Q: The target is the bacterial toxin VapC, with this sequence: MINNYILDTNICIYIINQSPQNVLKKFHELDYRQISISIITYGELFYGISKGHNFAKSKISLDKFTQNIRIIPIDSDVAKHYGDIRAKLSKQGNIIGNNDLWVAAHACSLGATLISNNLKEFERVPGLKTENWVG

The starting minibinder is: MKLNREEWEARKALYERQLASIDEQLRQEERLLQELERQIAEAGETERGEELKRQAAAVIERLARLFFARGAVIRLILADEQGFENGQ

Folding the sequences together gives this model.
Amino acid sequence: MINNYILDTNICIYIINQSPQNVLKKFHELDYRQISISIITYGELFYGISKGHNFAKSKISLDKFTQNIRIIPIDSDVAKHYGDIRAKLSKQGNIIGNNDLWVAAHACSLGATLISNNLKEFERVPGLKTENWVG
Amino acid sequence: MKLNREEWEARKALYERQLASIDEQLRQEERLLQELERQIAEAGETERGEELKRQAAAVIERLARLFFARGAVIRLILADEQGFENGQ
């Protein structure tokens, strides 16, 4: 594989909702084997549908989205990246959301490019490759 | 797999209790990590500070395992929901 992508929660929601179109087009242009999400992101998507008023319909959409992509568990290597990034950002007085920090660590562990519509949170993470598909 | 309503409701209630327990443990470990970070900053580059860093690493490992467990429970809930719907 030449490049692997890991999607954040917002990008996943755009794909599930099939809008905006440029995100959907980019997602469908890629080989599904290049695309993954963290188990953290999966948990956030599940939390979102559990709070909604149409769980059954939202569950179908979530299952359809995840049936062809990898959901990657967190392991000790991710935890090591998390600890290192957390220590560096703390020394700089920079705070990012806890789940975002786990997803950034996951991307670093995998050598994957993180896809997000909010790159300012992630630009402070050393060595993290990012792209914004929203434009 | 097919589930009747009673089976589905019982398993769902069990898994939701498990999620709540995992989420509480996540909150407890995060609070502990924050306290350890405060103590690490106070201790500086000392033997005590290095011990605290090892404790913080252990907390982070536990957080990783809790997130793995959380994902597994979520997958069980979604699989059971499918089984109930398939049995309707």

A: Every structure and binding outcome here comes from prediction, and nothing has been measured.

Q: What does the first trial, G71V in the binder's second helix, do?

A: It brings a large predicted loss. G71 only grazes target I39, and with valine the binder has no reliable pose. Glycine probably allows a close approach that a branched side chain blocks.

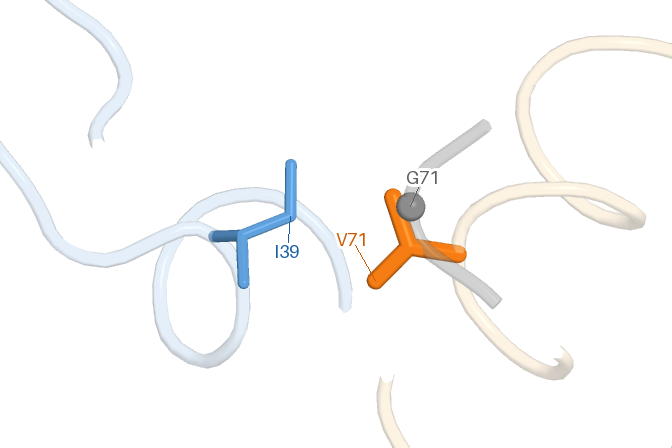
G71V beside target I39, with the old residue in gray, the new one in orange and target residues in blue. Throughout, dashed lines are the polar contacts of just the one model drawn; the description keeps to bonds found in a majority of the models.

Q: And I60Y, on the same helix?

A: The predicted loss is again large. Binder I60 rests against target A79 and Y82, whereas the tyrosine variant cannot be placed with confidence. The spot may be too tight for an aromatic ring.

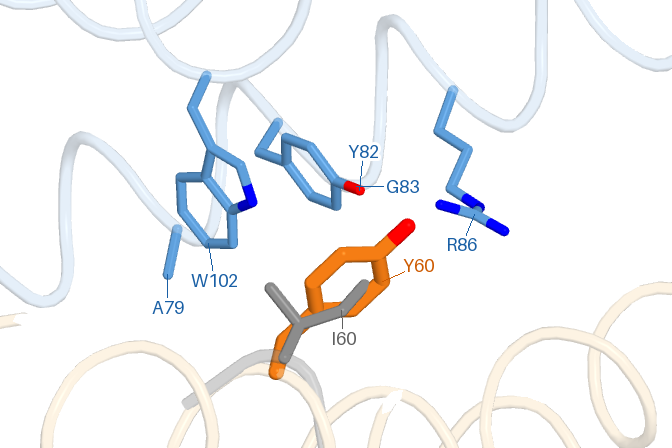
I60Y laid onto the earlier design's pose, with target A79, Y82, G83, R86 and W102.

Q: How does L33N, in the first helix, fare?

A: It suffers a large predicted loss. L33 lies against target R86, and no convincing complex emerges with asparagine. Leucine plausibly covers the arginine's hydrocarbon stem, which a short polar amide would do poorly.

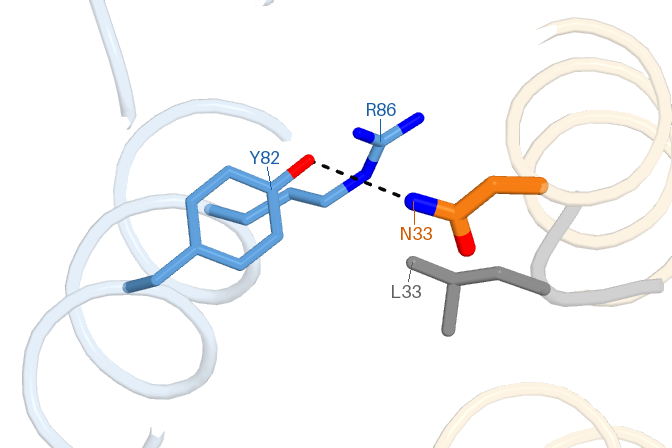
L33N with target Y82 and R86.

Q: What about E81M, late in the second helix?

A: That is a large predicted gain, and it becomes the running best. Glutamate and methionine both touch target F55 and K59, so the difference probably lies in chemistry: a flexible, nonpolar side chain suits the phenyl ring and the lysine's stem without burying a charge.

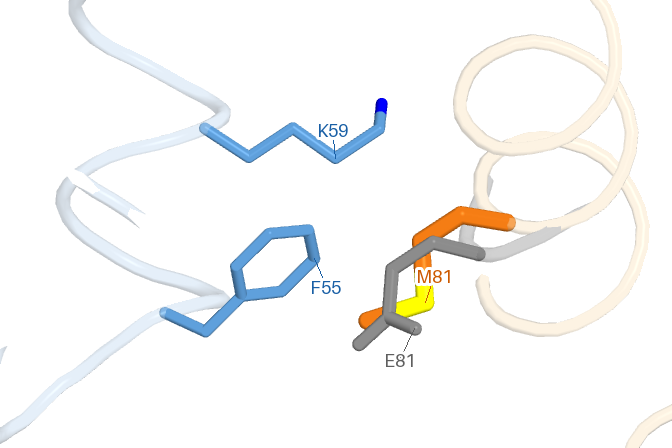
E81M with target F55 and K59.

Q: With M81 carried forward, what comes of R70L in the second helix?

A: A large predicted loss. R70 just brushes target G43, and leucine finds no stable partner. Target K59 also loses its contact with binder L78 and gains a salt bridge to binder E85. These shifts hardly explain so steep a drop.

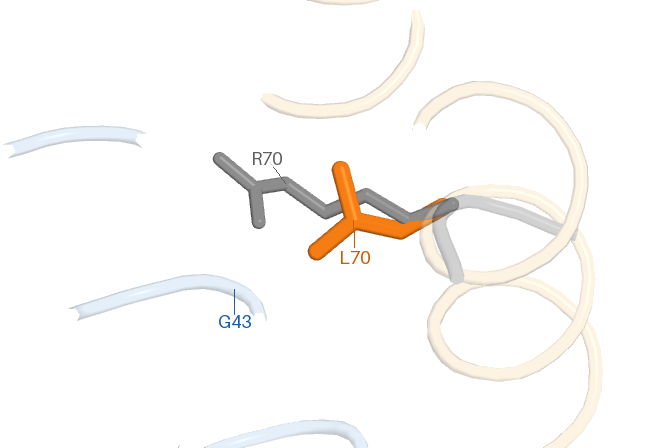
R70L with target G43.

Q: What happens with F67H, a turn earlier?

A: Predicted binding is about unchanged, so F67 stays. Histidine keeps phenylalanine's contacts with target I40, I74 and W102 and adds a hydrogen bond to W102. Binder E30 meanwhile trades its salt bridge with target R86 for a hydrogen bond to target N98. Either ring seems able to fill this site.

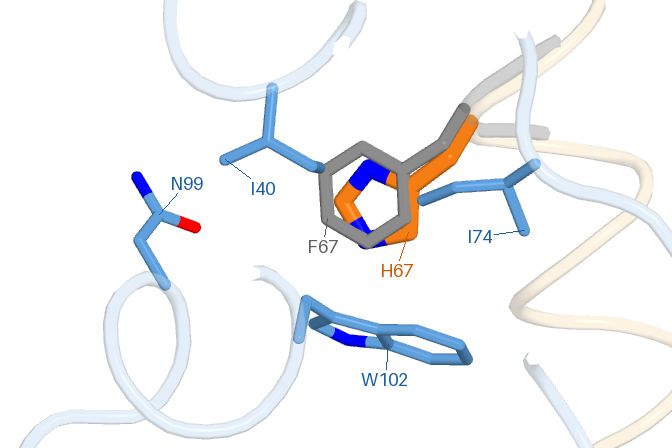
F67H with target I40, I74, N99 and W102.

Q: And R75F, further along that helix?

A: This substitution gives a predicted loss. R75 leans on target I71 and hydrogen-bonds to its backbone, while phenylalanine holds no lasting contact. Binder I60 picks up target W102, but that apparently cannot offset losing the grip on I71.

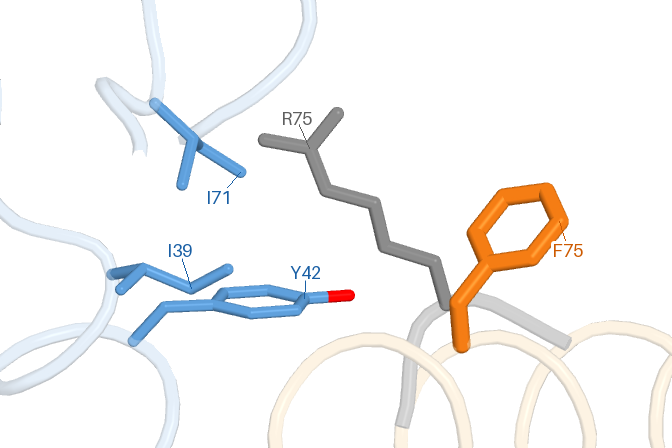
R75F with target I39, Y42 and I71.

Q: Back on the first helix, how does E37W do?

A: The result is a large predicted loss. E37 both lies against target R86 and forms a salt bridge with it, and tryptophan leaves the binder's placement uncertain. The missing charge, the added bulk or both could be responsible.

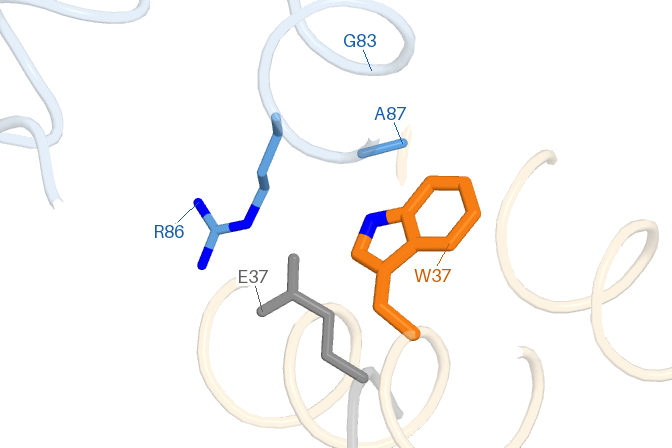
E37W with target G83, R86 and A87.

Q: What about E42A, also in the first helix?

A: It makes no appreciable predicted difference and is not kept. Neither glutamate nor alanine steadily touches the target, which probably explains the tolerance.

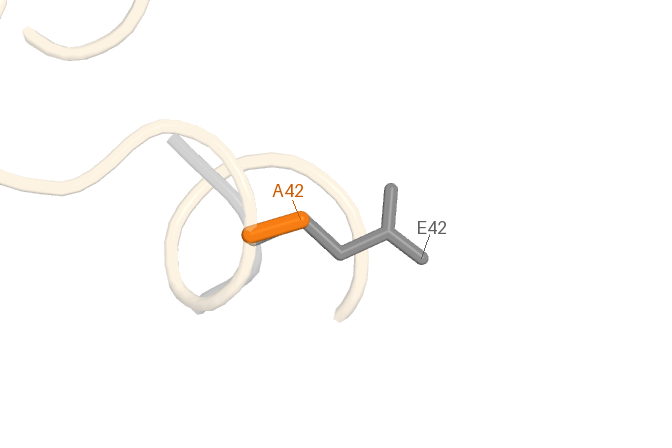
E42A, with no target residue near enough to be drawn.

Q: What does I60W do in the second helix?

A: It causes a large predicted loss. Isoleucine's fit against target A79 and Y82 gives way to no dependable pose. Since tyrosine behaves alike, the likely problem is too little room for a large ring.

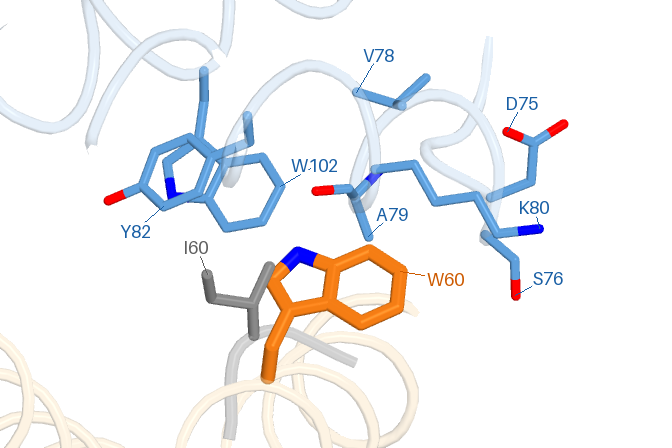
I60W laid onto the earlier design's pose, among target residues including S76, A79, Y82 and W102.

Q: And F68N, in the middle of that helix?

A: A predicted gain, so N68 joins M81 in the running best. Phenylalanine touches only target P73. Asparagine keeps that contact, reaches target I74 and hydrogen-bonds to its backbone, suggesting that a small amide suits this loop's available backbone groups. Elsewhere, binder A64 moves from target W102 to I74, binder I60 gains target W102, and binder R75 gains target Y42.

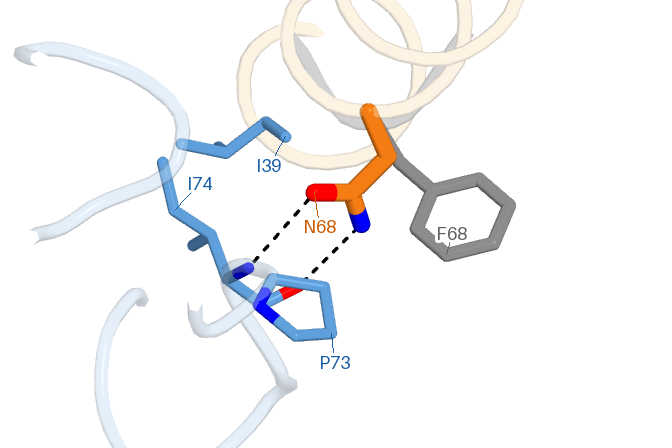
F68N with target I39, P73 and I74.

Q: How does I77F, also in the second helix, compare with that design?

A: It yields a predicted gain and is carried forward. Isoleucine meets target F46 alone, whereas phenylalanine spans F46 and F55, plausibly forming an aromatic cluster. More nonpolar contacts appear around it: binder L19 with target F46, binder L78 with target F55, and binder M81 with target A56.

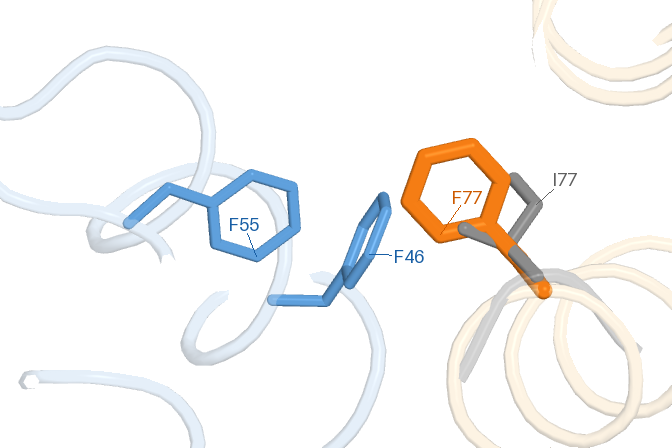
I77F with target F46 and F55.

Q: What if binder position 68 changes again, with N68E?

A: There is a predicted loss, and N68 stays. Glutamate retains the contact with target P73 and a backbone hydrogen bond to target I74, but no longer nestles against I74. Binder R65 gains a bond to that backbone too. The shorter, neutral amide seems to fit the loop more closely.

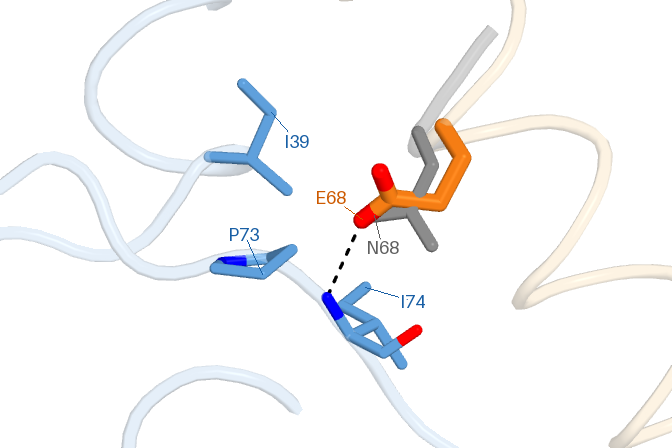
N68E with target I39, P73 and I74.

Q: And L63Q, earlier in the second helix?

A: The prediction stays about level, so L63 remains. Both side chains lie against target W102. Glutamine's methylenes and flat amide may cover the indole about as well as leucine does.

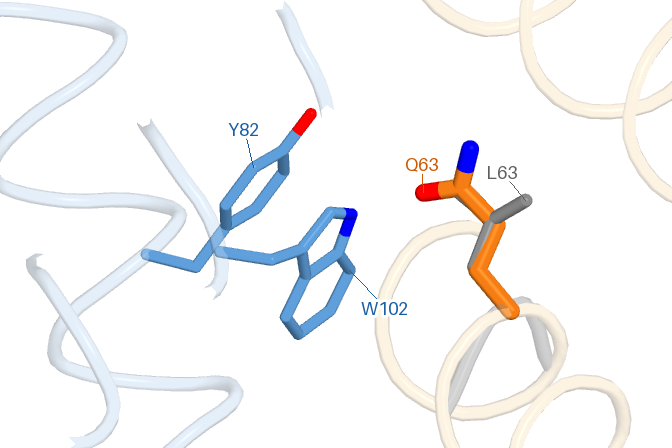
L63Q with target Y82 and W102.

Q: How does R75Y turn out on that helix?

A: It shows no clear predicted gain or loss, and R75 is retained. In the running best, arginine rests on target Y42. Tyrosine only skims that residue, and binder F77 loses target F55. R75 already lacks its earlier bond to target I71, which may be why a ring costs less here than in R75F, though the rings also differ.

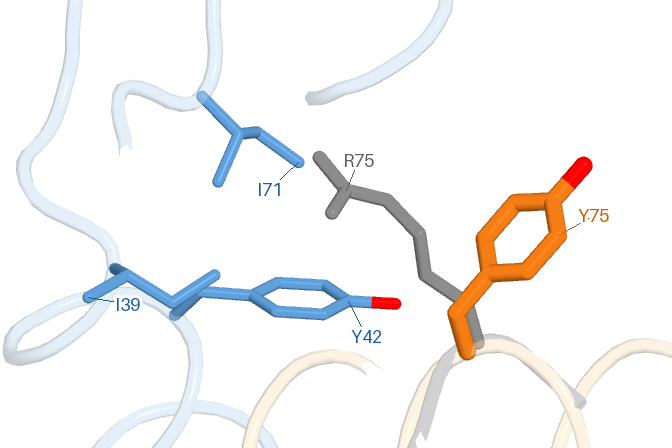
R75Y with target I39, Y42 and I71.

Q: What about Q82M, near the end of the second helix?

A: Predicted binding holds roughly steady, and the substitution is not adopted. Glutamine's hydrogen bond to target K59 is replaced by methionine's contact with target I60. Binder L78 gains target L62, but binder F77 and L78 lose target F55, and binder M81 loses target A56. These changes may cancel out.

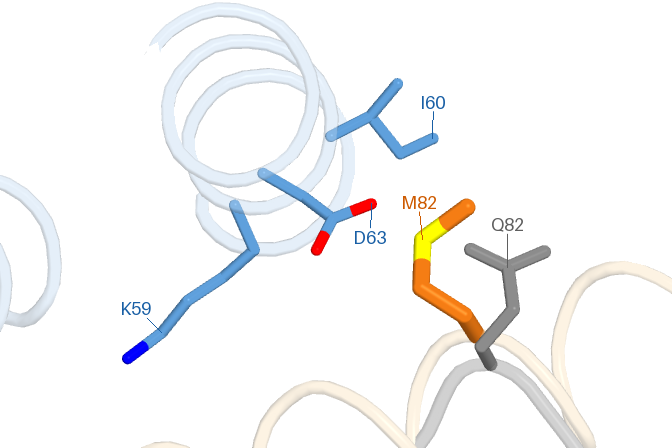
Q82M with target K59, I60 and D63.

Q: And Q82D at the same position?

A: It is essentially a predicted tie, leaving Q82 in place. Aspartate turns the hydrogen bond with target K59 into a salt bridge, but also sits near the negative target D63. Repulsion plausibly offsets the attraction.

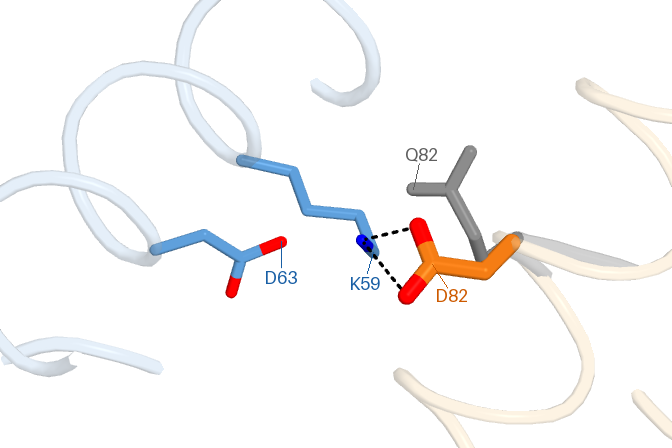
Q82D with target K59 and D63.

Q: Which design ranks highest overall?

A: The one carrying F68N/I77F/E81M, with a confidently modelled interface and a large predicted gain over the start: MKLNREEWEARKALYERQLASIDEQLRQEERLLQELERQIAEAGETERGEELKRQAAAVIERLARLFNARGAVIRLFLADMQGFENGQ

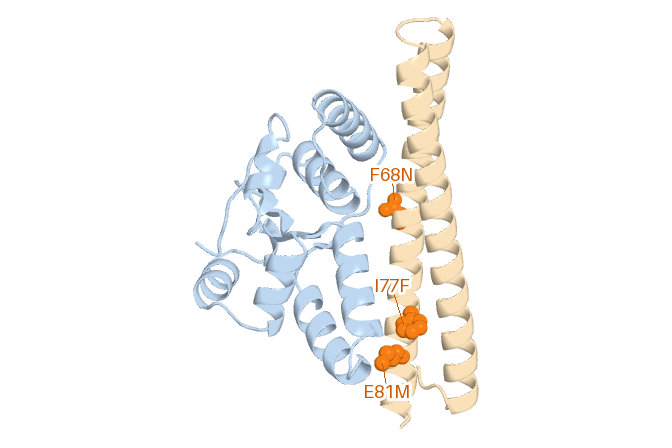
The final complex, with the target in pale blue, the binder in pale orange and the F68N/I77F/E81M side chains as orange spheres.

Q: What does this target want from a binder?

A: The predictions favor nonpolar cover over target F46 and F55, with an aromatic ring at binder 77 and methionine rather than glutamate at 81, supported by binder L19, I74 and L78. At the target's P73 and I74 loop, they favor a small neutral amide at binder 68 that both fits closely and bonds to the backbone.

Around target W102, they favor compact isoleucine at binder 60, while accepting phenylalanine or histidine at 67 and leucine or glutamine at 63. Target R86 appears best served by leucine at binder 33 together with an acid at 37. Binder 42 and 82 tolerate the substitutions tried.

The predictions argue against large rings at binder 60 or 37, a short polar residue at 33, glutamate at 68 and valine in place of G71. They also favor keeping arginine at binder 75 where it bonds to the target backbone, and at 70, even though that residue scarcely meets the target.